Engineer: The target is a YD repeat protein from Leptotrichiaceae: MSEYLSDKPKKLIIKDKNGNIKNYQEFEHNNNGDPIYYKKVENERTTVELTYEYEYDEIGRKKVTKIADLITDNITIMEYEY

The starting antibody Fv, numbered sequentially along each chain, is: VH: QVQLQESGPGLVAPSQSLSITCTVSGFSLSLYDVNWVRQPPGKGLEWLGMIGPPDYTAYNSALKSRLSISKDNSKSQVFLKMNSLHTDDTARYYCARDQFAALDYWGQGTTLTVSS VL: DIVLTQSPASLSASVGETVTITCRASGNVDDYLAWYQQKQGKSPQLLVYYADDLEDGVPSRFSGSGSGTQYSLKINSLQPDDFGSYYCQHQYSPPFTFGGGTKLEIK

Predicted starting complex, target first:
Amino acid sequence: MSEYLSDKPKKLIIKDKNGNIKNYQEFEHNNNGDPIYYKKVENERTTVELTYEYEYDEIGRKKVTKIADLITDNITIMEYEY
Amino acid sequence: QVQLQESGPGLVAPSQSLSITCTVSGFSLSLYDVNWVRQPPGKGLEWLGMIGPPDYTAYNSALKSRLSISKDNSKSQVFLKMNSLHTDDTARYYCARDQFAALDYWGQGTTLTVSS
Amino acid sequence: DIVLTQSPASLSASVGETVTITCRASGNVDDYLAWYQQKQGKSPQLLVYYADDLEDGVPSRFSGSGSGTQYSLKINSLQPDDFGSYYCQHQYSPPFTFGGGTKLEIK
Repeated sequence: MSEYLSDKPKKLIIKDKNGNIKNYQEFEHNNNGDPIYYKKVENERTTVELTYEYEYDEIGRKKVTKIADLITDNITIMEYEY
Repeated sequence: QVQLQESGPGLVAPSQSLSITCTVSGFSLSLYDVNWVRQPPGKGLEWLGMIGPPDYTAYNSALKSRLSISKDNSKSQVFLKMNSLHTDDTARYYCARDQFAALDYWGQGTTLTVSS
Repeated sequence: DIVLTQSPASLSASVGETVTITCRASGNVDDYLAWYQQKQGKSPQLLVYYADDLEDGVPSRFSGSGSGTQYSLKINSLQPDDFGSYYCQHQYSPPFTFGGGTKLEIK
């Protein structure tokens, strides 16, 4: 798979192997190609739903990632050191 | 063709750590979940945990303090680490792909024996 | 955690018979219930997902049913290849636990 971050679609829908609309994933990405939203729908119910917020350093590397799990209301904060 | 293959050390001593690698092909780890499941000799299946897109993880509640699951999407590899091994951790360890709330493809499994 | 209790734990039957295995959940799993077959010495194989959807390539003599906390796997007209162990699993909420299994043996 080619992973050109600047070329990733703003919204990507992945359906199951049968093309069934009751099972799918959604991805949304920012201009850096990093995910900002993820949703999984299984049998017409949203079973995973995540939002992402990022801070970047001056050369574009991630400094902080904040992940909000909208199903559980849990927050995860990751801080990176280079 | 979708495939998963587990690779591990086979035999380890108690109190040591386990590292098992699941190498996958025919699908992308950026789009699919991988689960870890173990089976002690002569016993049933026990779910250990999973990792899904982008890096969402969940773990067996009883084992959570000893388990870590990670992945490298570019290498098509998923990693299971387990610390503080006991003889009760002797089992066949499987990785399996999740296709929307079901484990549709399984590896052959690799046997771990924890013995002095 | 949701606990799945399978019944019976073991079962003897003859080729041509019809059998039913049950899986009771300690809480609602809302049809996020799968069934697996494991033959001796082999990896598990998916049979049924979402309680009653048959995986591609699985013979139609297998069927799943149920809702809420009560689920069943039915095997019509048993064939020699059907003997082995059967497991239910839920994926309603983590942890995604398995039932204790049902061993189906030839009579």

Analyst: All structures and binding effects here are computed rather than measured, and could be mistaken.

Engineer: The first step is VH Y56P. Is complex formation favoured or disfavoured?

Analyst: Disfavoured, by prediction. In CDR-H2, Y56 rests against the target's V48 and L50. Proline makes no lasting contact, and VH P54 also loses the target's P35. Proline probably cannot reach that hydrophobic strand surface. The starting design remains the running best.

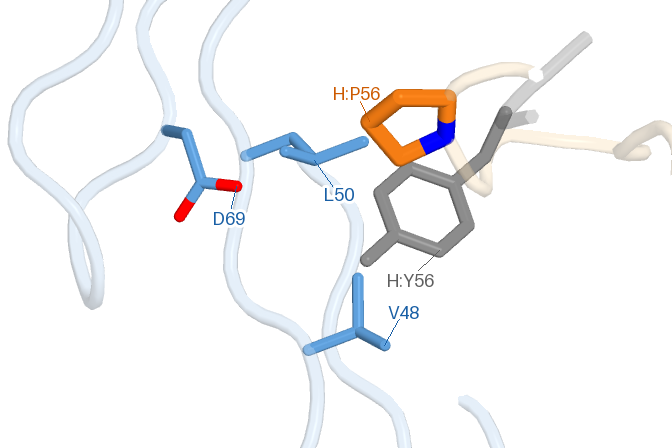
VH Y56P near the target's V48, L50 and D69, with the old side chain gray, the new one orange and target residues blue. Each close-up shows one of several predicted models, with close polar atoms joined by dashes; the text counts only contacts that most of the models share.

Engineer: Up, down or flat: how does VH D98G+F100G with VL D30E+Y32L affect binding?

Analyst: Up, in the prediction, so this becomes the running best. In CDR-H3, D98G removes a negative charge beside the target's E42, while F100G gives up broad contact around the target's N23, Q25 and K40. In CDR-L1, the longer E30 gains a salt bridge and backbone hydrogen bond with the target's R45, and L32 retains only the target's E42 from the tyrosine's contacts. The pose shifts, and VH Q99 gains hydrogen bonds to the target's K22 and N23. Better charge matching may help, but no substitution can be credited alone.

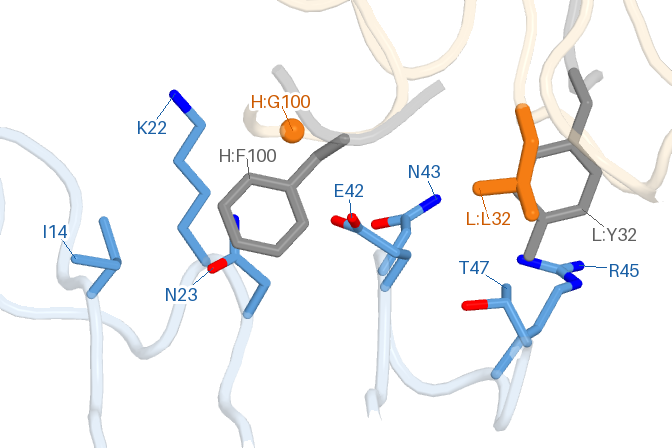
VH F100G and VL Y32L with the target's I14, K22, N23, E42, N43, R45 and T47.

Engineer: A colleague thinks VH S30G+L31R+A101V with VL D31N binds more poorly than the running best. Is that true?

Analyst: Yes, it is predicted to be far worse, and is dropped. No reliable pose emerges, so the new contacts are unknown. VH S30 and VL D31 were peripheral, but VH L31 lay against the target's L12 and F27, and VH A101 against its E42. Charge on a hydrophobic patch or branching in a tight spot could be responsible.

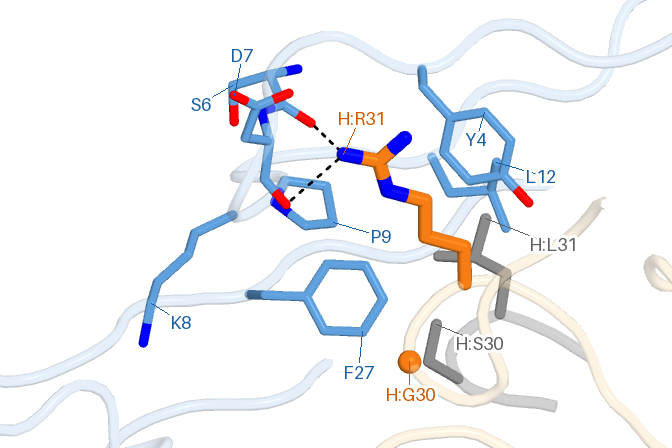
VH L31R and S30G with the target's Y4, P9, L12 and F27.

Engineer: Does VH Y56M favour or disfavour the complex?

Analyst: The prediction disfavours it, so tyrosine stays. Methionine reaches the target's V48 but not its L50. Elsewhere, VH Q99 loses its bond to the target's K22, and VH A101 its packing against the target's E42. A broad ring seems to cover this patch better than a flexible chain.

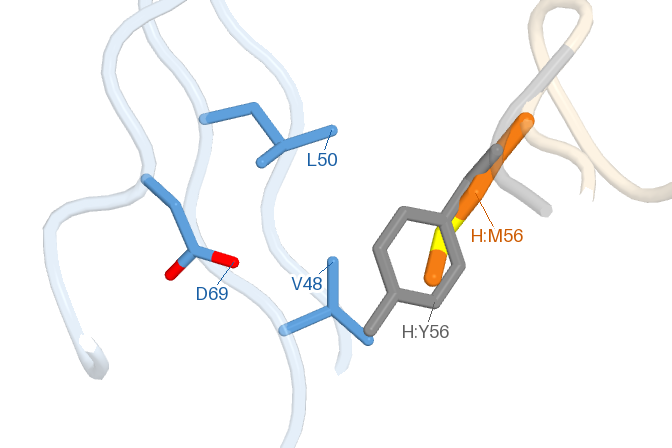
VH Y56M with the target's V48, L50 and D69.

Engineer: Is binding up, down or flat with VH Y32F?

Analyst: Flat, as modelled, and the running best stands. This CDR-H1 tyrosine only grazes the target's I14, and phenylalanine brushes its L12 and I14 just as lightly. The hydroxyl appears dispensable.

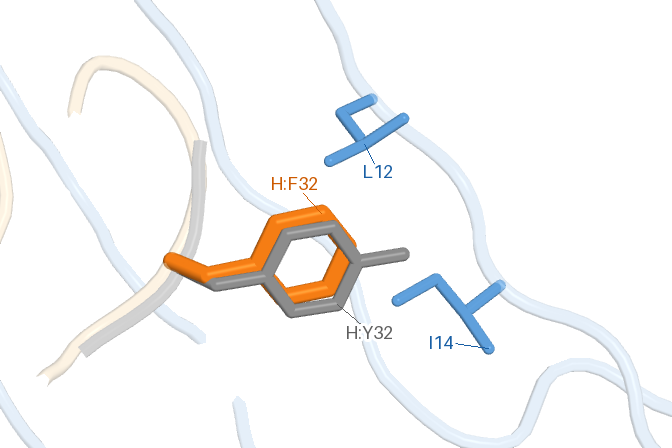
VH Y32F with the target's L12 and I14.

Engineer: My colleague expects weaker binding from VH P54A. What is your opinion?

Analyst: No, predicted binding is comparable, and it is not adopted. In CDR-H2, proline nestles against the target's P35, Y38 and Y52. Alanine keeps the first two and forms a backbone hydrogen bond to Y52. VH Y56 and VL Y92 gain hydrogen bonds to the target's K40 and R45 respectively, while VL E30 loses its backbone bond to R45. The exchanges seem to cancel.

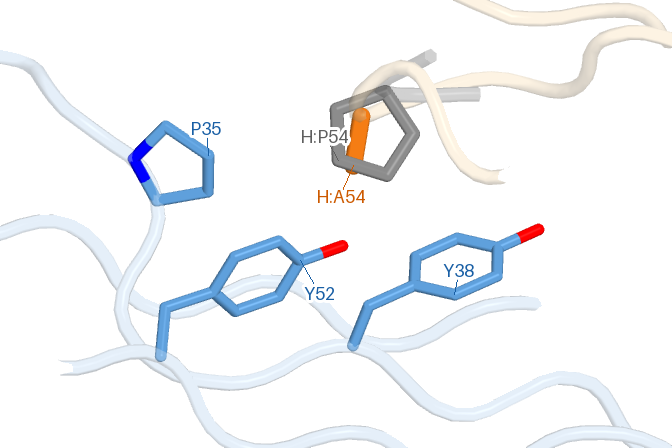
VH P54A with the target's P35, Y38 and Y52.

Engineer: Is complex formation favoured or disfavoured by VL S93R?

Analyst: Favoured, by prediction, making this the new running best. The CDR-L3 serine had no steady partner, whereas arginine reaches I71 in a target loop. No salt bridge appears, so its long hydrocarbon stem may be what helps. The gain comes despite lost hydrogen bonds from VH Q99 to the target's K22 and from VL Y50 to the target's N43 backbone.

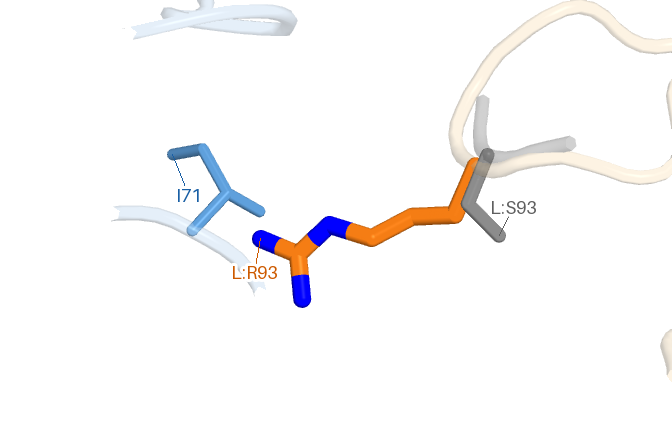
VL S93R with the target's I71.

Engineer: Up, down or flat for VH G26S?

Analyst: Predicted binding is flat, so glycine stays. Neither residue engages the target from this part of CDR-H1. VL L32 picks up contact with the target's R45, to no evident benefit.

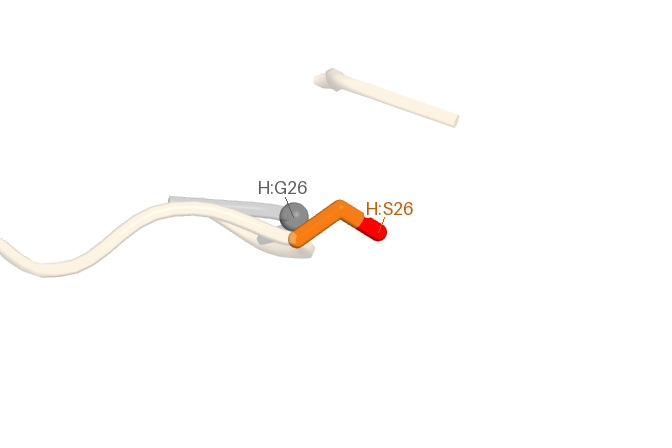
VH G26S, with no target residue close enough to draw.

Engineer: Is my colleague right that VH P53F binds more poorly than the running best?

Analyst: Yes, much more poorly in the prediction, so proline stays. It sits against the target's Y38, and phenylalanine additionally reaches the target's F27 and P35. But its neighbours pay: VH L31, P54 and Y56 lose the target's F27, Y38 and V48 respectively. The large ring probably displaces them, and losing proline may also reshape CDR-H2.

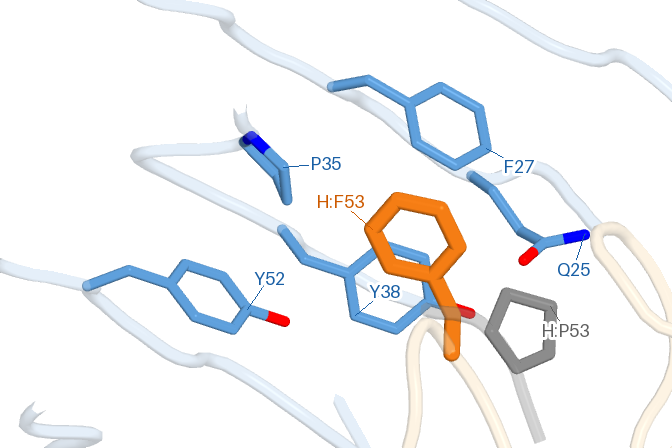
VH P53F with the target's Q25, F27, P35, Y38 and Y52.

Engineer: Does VH A101R with VL E30W+D56E+R93L favour or disfavour the complex?

Analyst: It is predicted to disfavour it strongly, and is discarded. VH R101 loses alanine's packing and backbone hydrogen bond with the target's E42, despite their opposite charges. VL W30 still touches the target's R45, but without the salt bridge or hydrogen bond. VL L93 retains the target's I71, and VL E56 loses a faint contact with its K17. VL Y50 also loses bonds to the target's K22 and E42, though VL D53 gains a salt bridge to K22. The polar losses plausibly dominate.

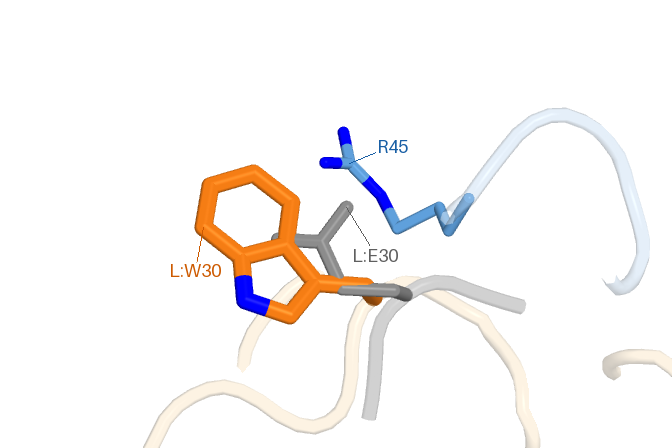
VL E30W with the target's R45.

Engineer: Does binding go up, down or stay flat with VH Y56R and VL D31A+D56E+R93N?

Analyst: Sharply down, as computed, so none is kept. VH R56 loses the target's L50 and brings positive charge close to its K40. VL N93 no longer reaches the target's I71, and VL A31 and E56 give up marginal contacts. The pose moves, costing contacts with the target's N23 and E42. Repulsion and lost packing are likely contributors, though their shares are unknown.

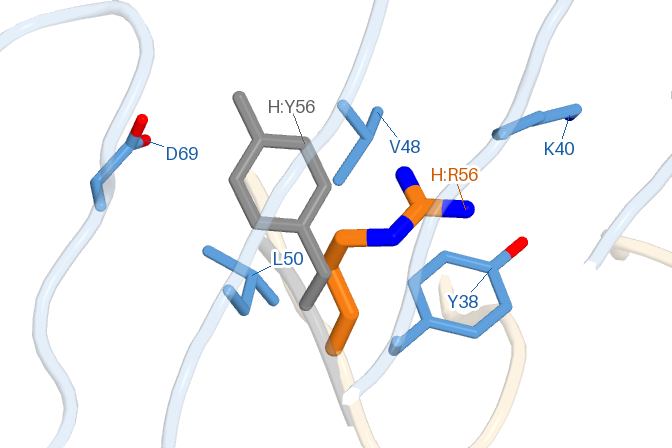
VH Y56R with the target's Y38, K40, V48, L50 and D69.

Engineer: My colleague suspects VL Y50F weakens binding. Do you agree?

Analyst: Yes, predicted binding is weaker, so tyrosine stays. In CDR-L2, Y50 hydrogen bonds to the target's N23, E42 and K22 backbone. Phenylalanine still lies against the target's K22, E42 and N43 but makes none of those bonds, and VH Q99 loses its own to N23. This polar site apparently needs the hydroxyl.

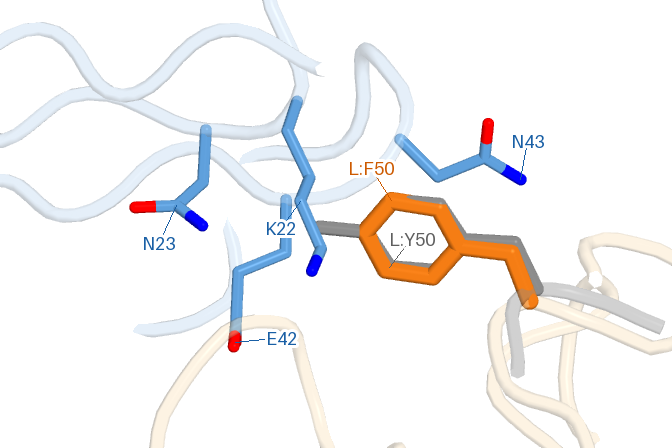
VL Y50F with the target's K22, N23, E42 and N43.

Engineer: Is the complex favoured or disfavoured by VH L31F?

Analyst: Neither, by prediction, and leucine is retained. Both CDR-H1 residues cover the target's L12 and F27 and make a backbone hydrogen bond to its Q25. Phenylalanine merely trades the target's Y4 for its P9, suggesting that either hydrophobic shape fits.

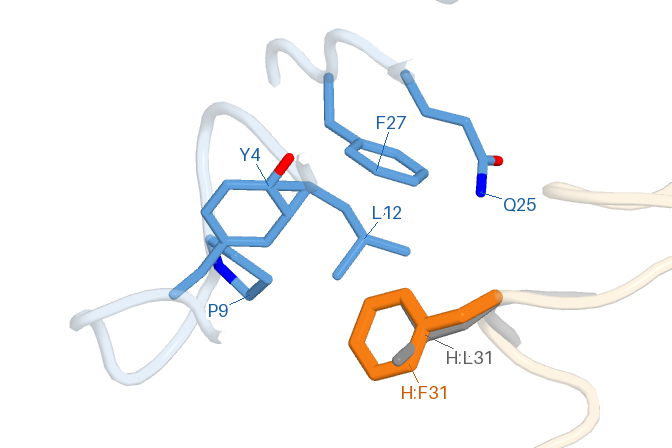
VH L31F with the target's Y4, P9, L12, Q25 and F27.

Engineer: Up, down or flat for VH Y32K+P53I+Y56L with VL D56A?

Analyst: Far down, in the prediction, and the running best holds. The model finds no dependable pose to read contacts from. VH Y32, P53 and Y56 had rested against the target's I14, Y38 and V48/L50 respectively, while VL D56 only skimmed its K17. Disturbing several packing residues together may be too much.

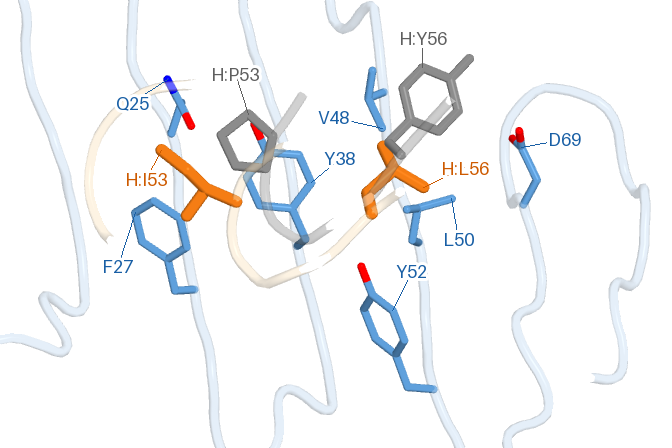
VH Y56L and P53I with the target's Q25, F27, Y38, V48, L50, Y52 and D69.

Engineer: Would VL Y49M bind more poorly, as my colleague thinks?

Analyst: No, modelled binding is about the same, and it is not carried forward. Tyrosine and methionine both lean on the target's K22 from this framework position, so the ring seems optional. VL D53 gains a salt bridge to that lysine without a net gain.

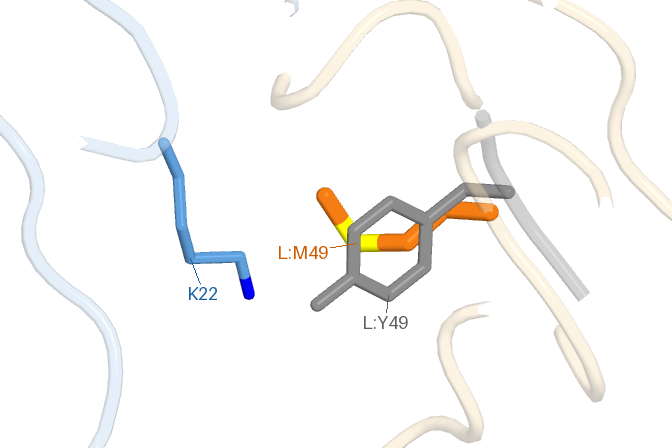
VL Y49M with the target's K22.

Engineer: Does VL Y50W favour or disfavour complex formation?

Analyst: The prediction strongly disfavours it, so tyrosine stays. Tryptophan touches the target's K22 and N43 but loses its E42 and all of tyrosine's hydrogen bonds. VH Q99 and VL Y49 also lose their hold on the target's N23 and K22 respectively. Like phenylalanine it lacks the hydroxyl, and its bulk probably adds crowding.

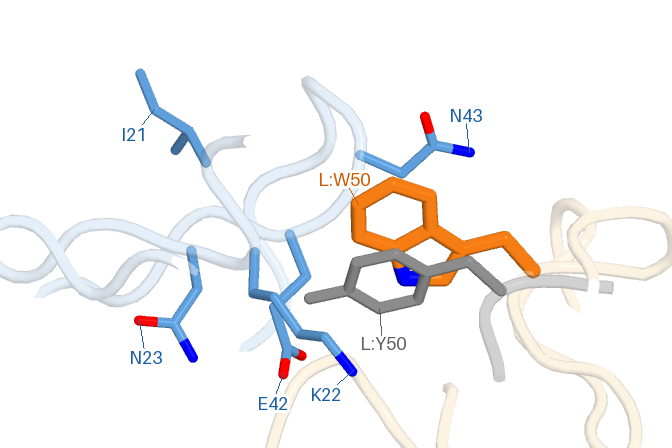
VL Y50W with the target's I21, K22, N23, E42 and N43.

Engineer: Is binding up, down or flat with VH Y32W+P53V+P54Y and VL E30Y?

Analyst: Down, as predicted, so these are set aside. VH W32 keeps the target's I14, VH V53 adds its F27, and VH Y54 adds its F27 and H29, hydrogen bonding to the histidine. VL Y30 touches the target's R45, as VL Y92 now does, but glutamate's salt bridge and backbone bond are gone. That loss, or an altered CDR-H2 shape, may outweigh the wider contact.

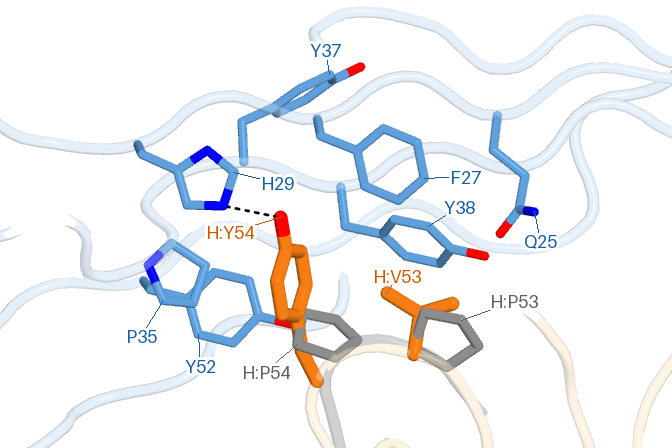
VH P54Y and P53V with the target's Q25, F27, H29, P35, Y38 and Y52.

Engineer: My colleague thinks VH P54F+Y56I with VL E30Y+R93K binds more poorly. Is that so?

Analyst: Yes, it is predicted to be weaker, and is not kept. VH F54 spreads onto the target's F27 and H29, while VH I56 trades the target's V48 for its Y38. VL Y30 again lacks the polar bonds to the target's R45, and VL K93, though still positive, misses the target's I71. Any of these could contribute.

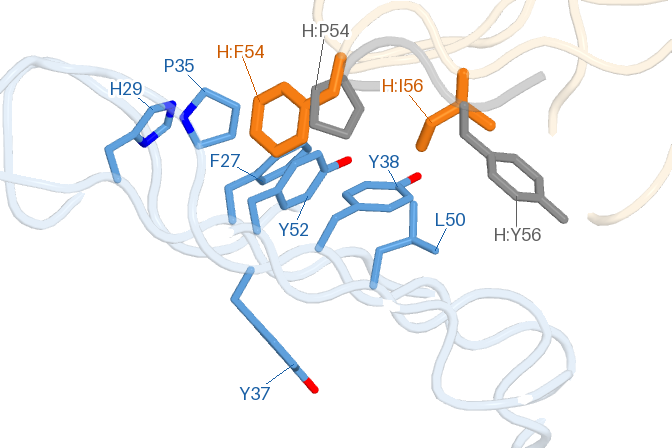
VH P54F and Y56I with the target's F27, H29, P35, Y38, L50 and Y52.

Engineer: Which design is best overall?

Analyst: The one carrying VH D98G+F100G and VL D30E+Y32L+S93R. It is predicted to bind better than the start, with moderate confidence in its interface: VH: QVQLQESGPGLVAPSQSLSITCTVSGFSLSLYDVNWVRQPPGKGLEWLGMIGPPDYTAYNSALKSRLSISKDNSKSQVFLKMNSLHTDDTARYYCARGQGAALDYWGQGTTLTVSS VL: DIVLTQSPASLSASVGETVTITCRASGNVEDLLAWYQQKQGKSPQLLVYYADDLEDGVPSRFSGSGSGTQYSLKINSLQPDDFGSYYCQHQYRPPFTFGGGTKLEIK

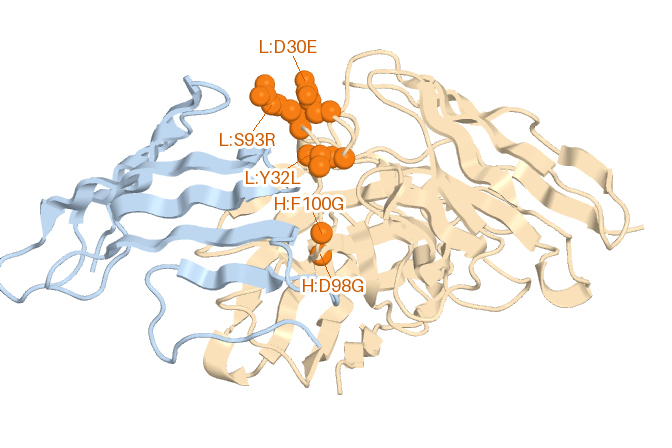
The final complex, with the target pale blue, the binder pale orange and side chains that differ from the start as orange spheres.

Engineer: What does this target want from a binder?

Analyst: The predictions favour hydrophobic cover on its strands: leucine or phenylalanine at VH 31 for the target's L12 and F27, compact residues at VH 53 and 54 around its Y38, and tyrosine at VH 56 across its V48 and L50. Arginine at VL 93 extends that cover to the target's I71.

On the polar side, they favour tyrosine at VL 50, bonding to the target's K22, N23 and E42, with VH Q99 and a small VH A101 nearby. VL E30 pairs with the target's R45 and VH D33 with its K40, although VH 33 and 99 are never varied, and VL 30 and VH 101 change only in combinations. The same caution applies to the favoured glycines at VH 98 and 100 and leucine at VL 32.

The predictions argue against a bulky ring at VH 53, losing the VH 56 ring or VL 50 hydroxyl, and probably placing like charges beside the target's K40 or E42. Extra contact is a poor trade when it displaces neighbours or costs polar bonds.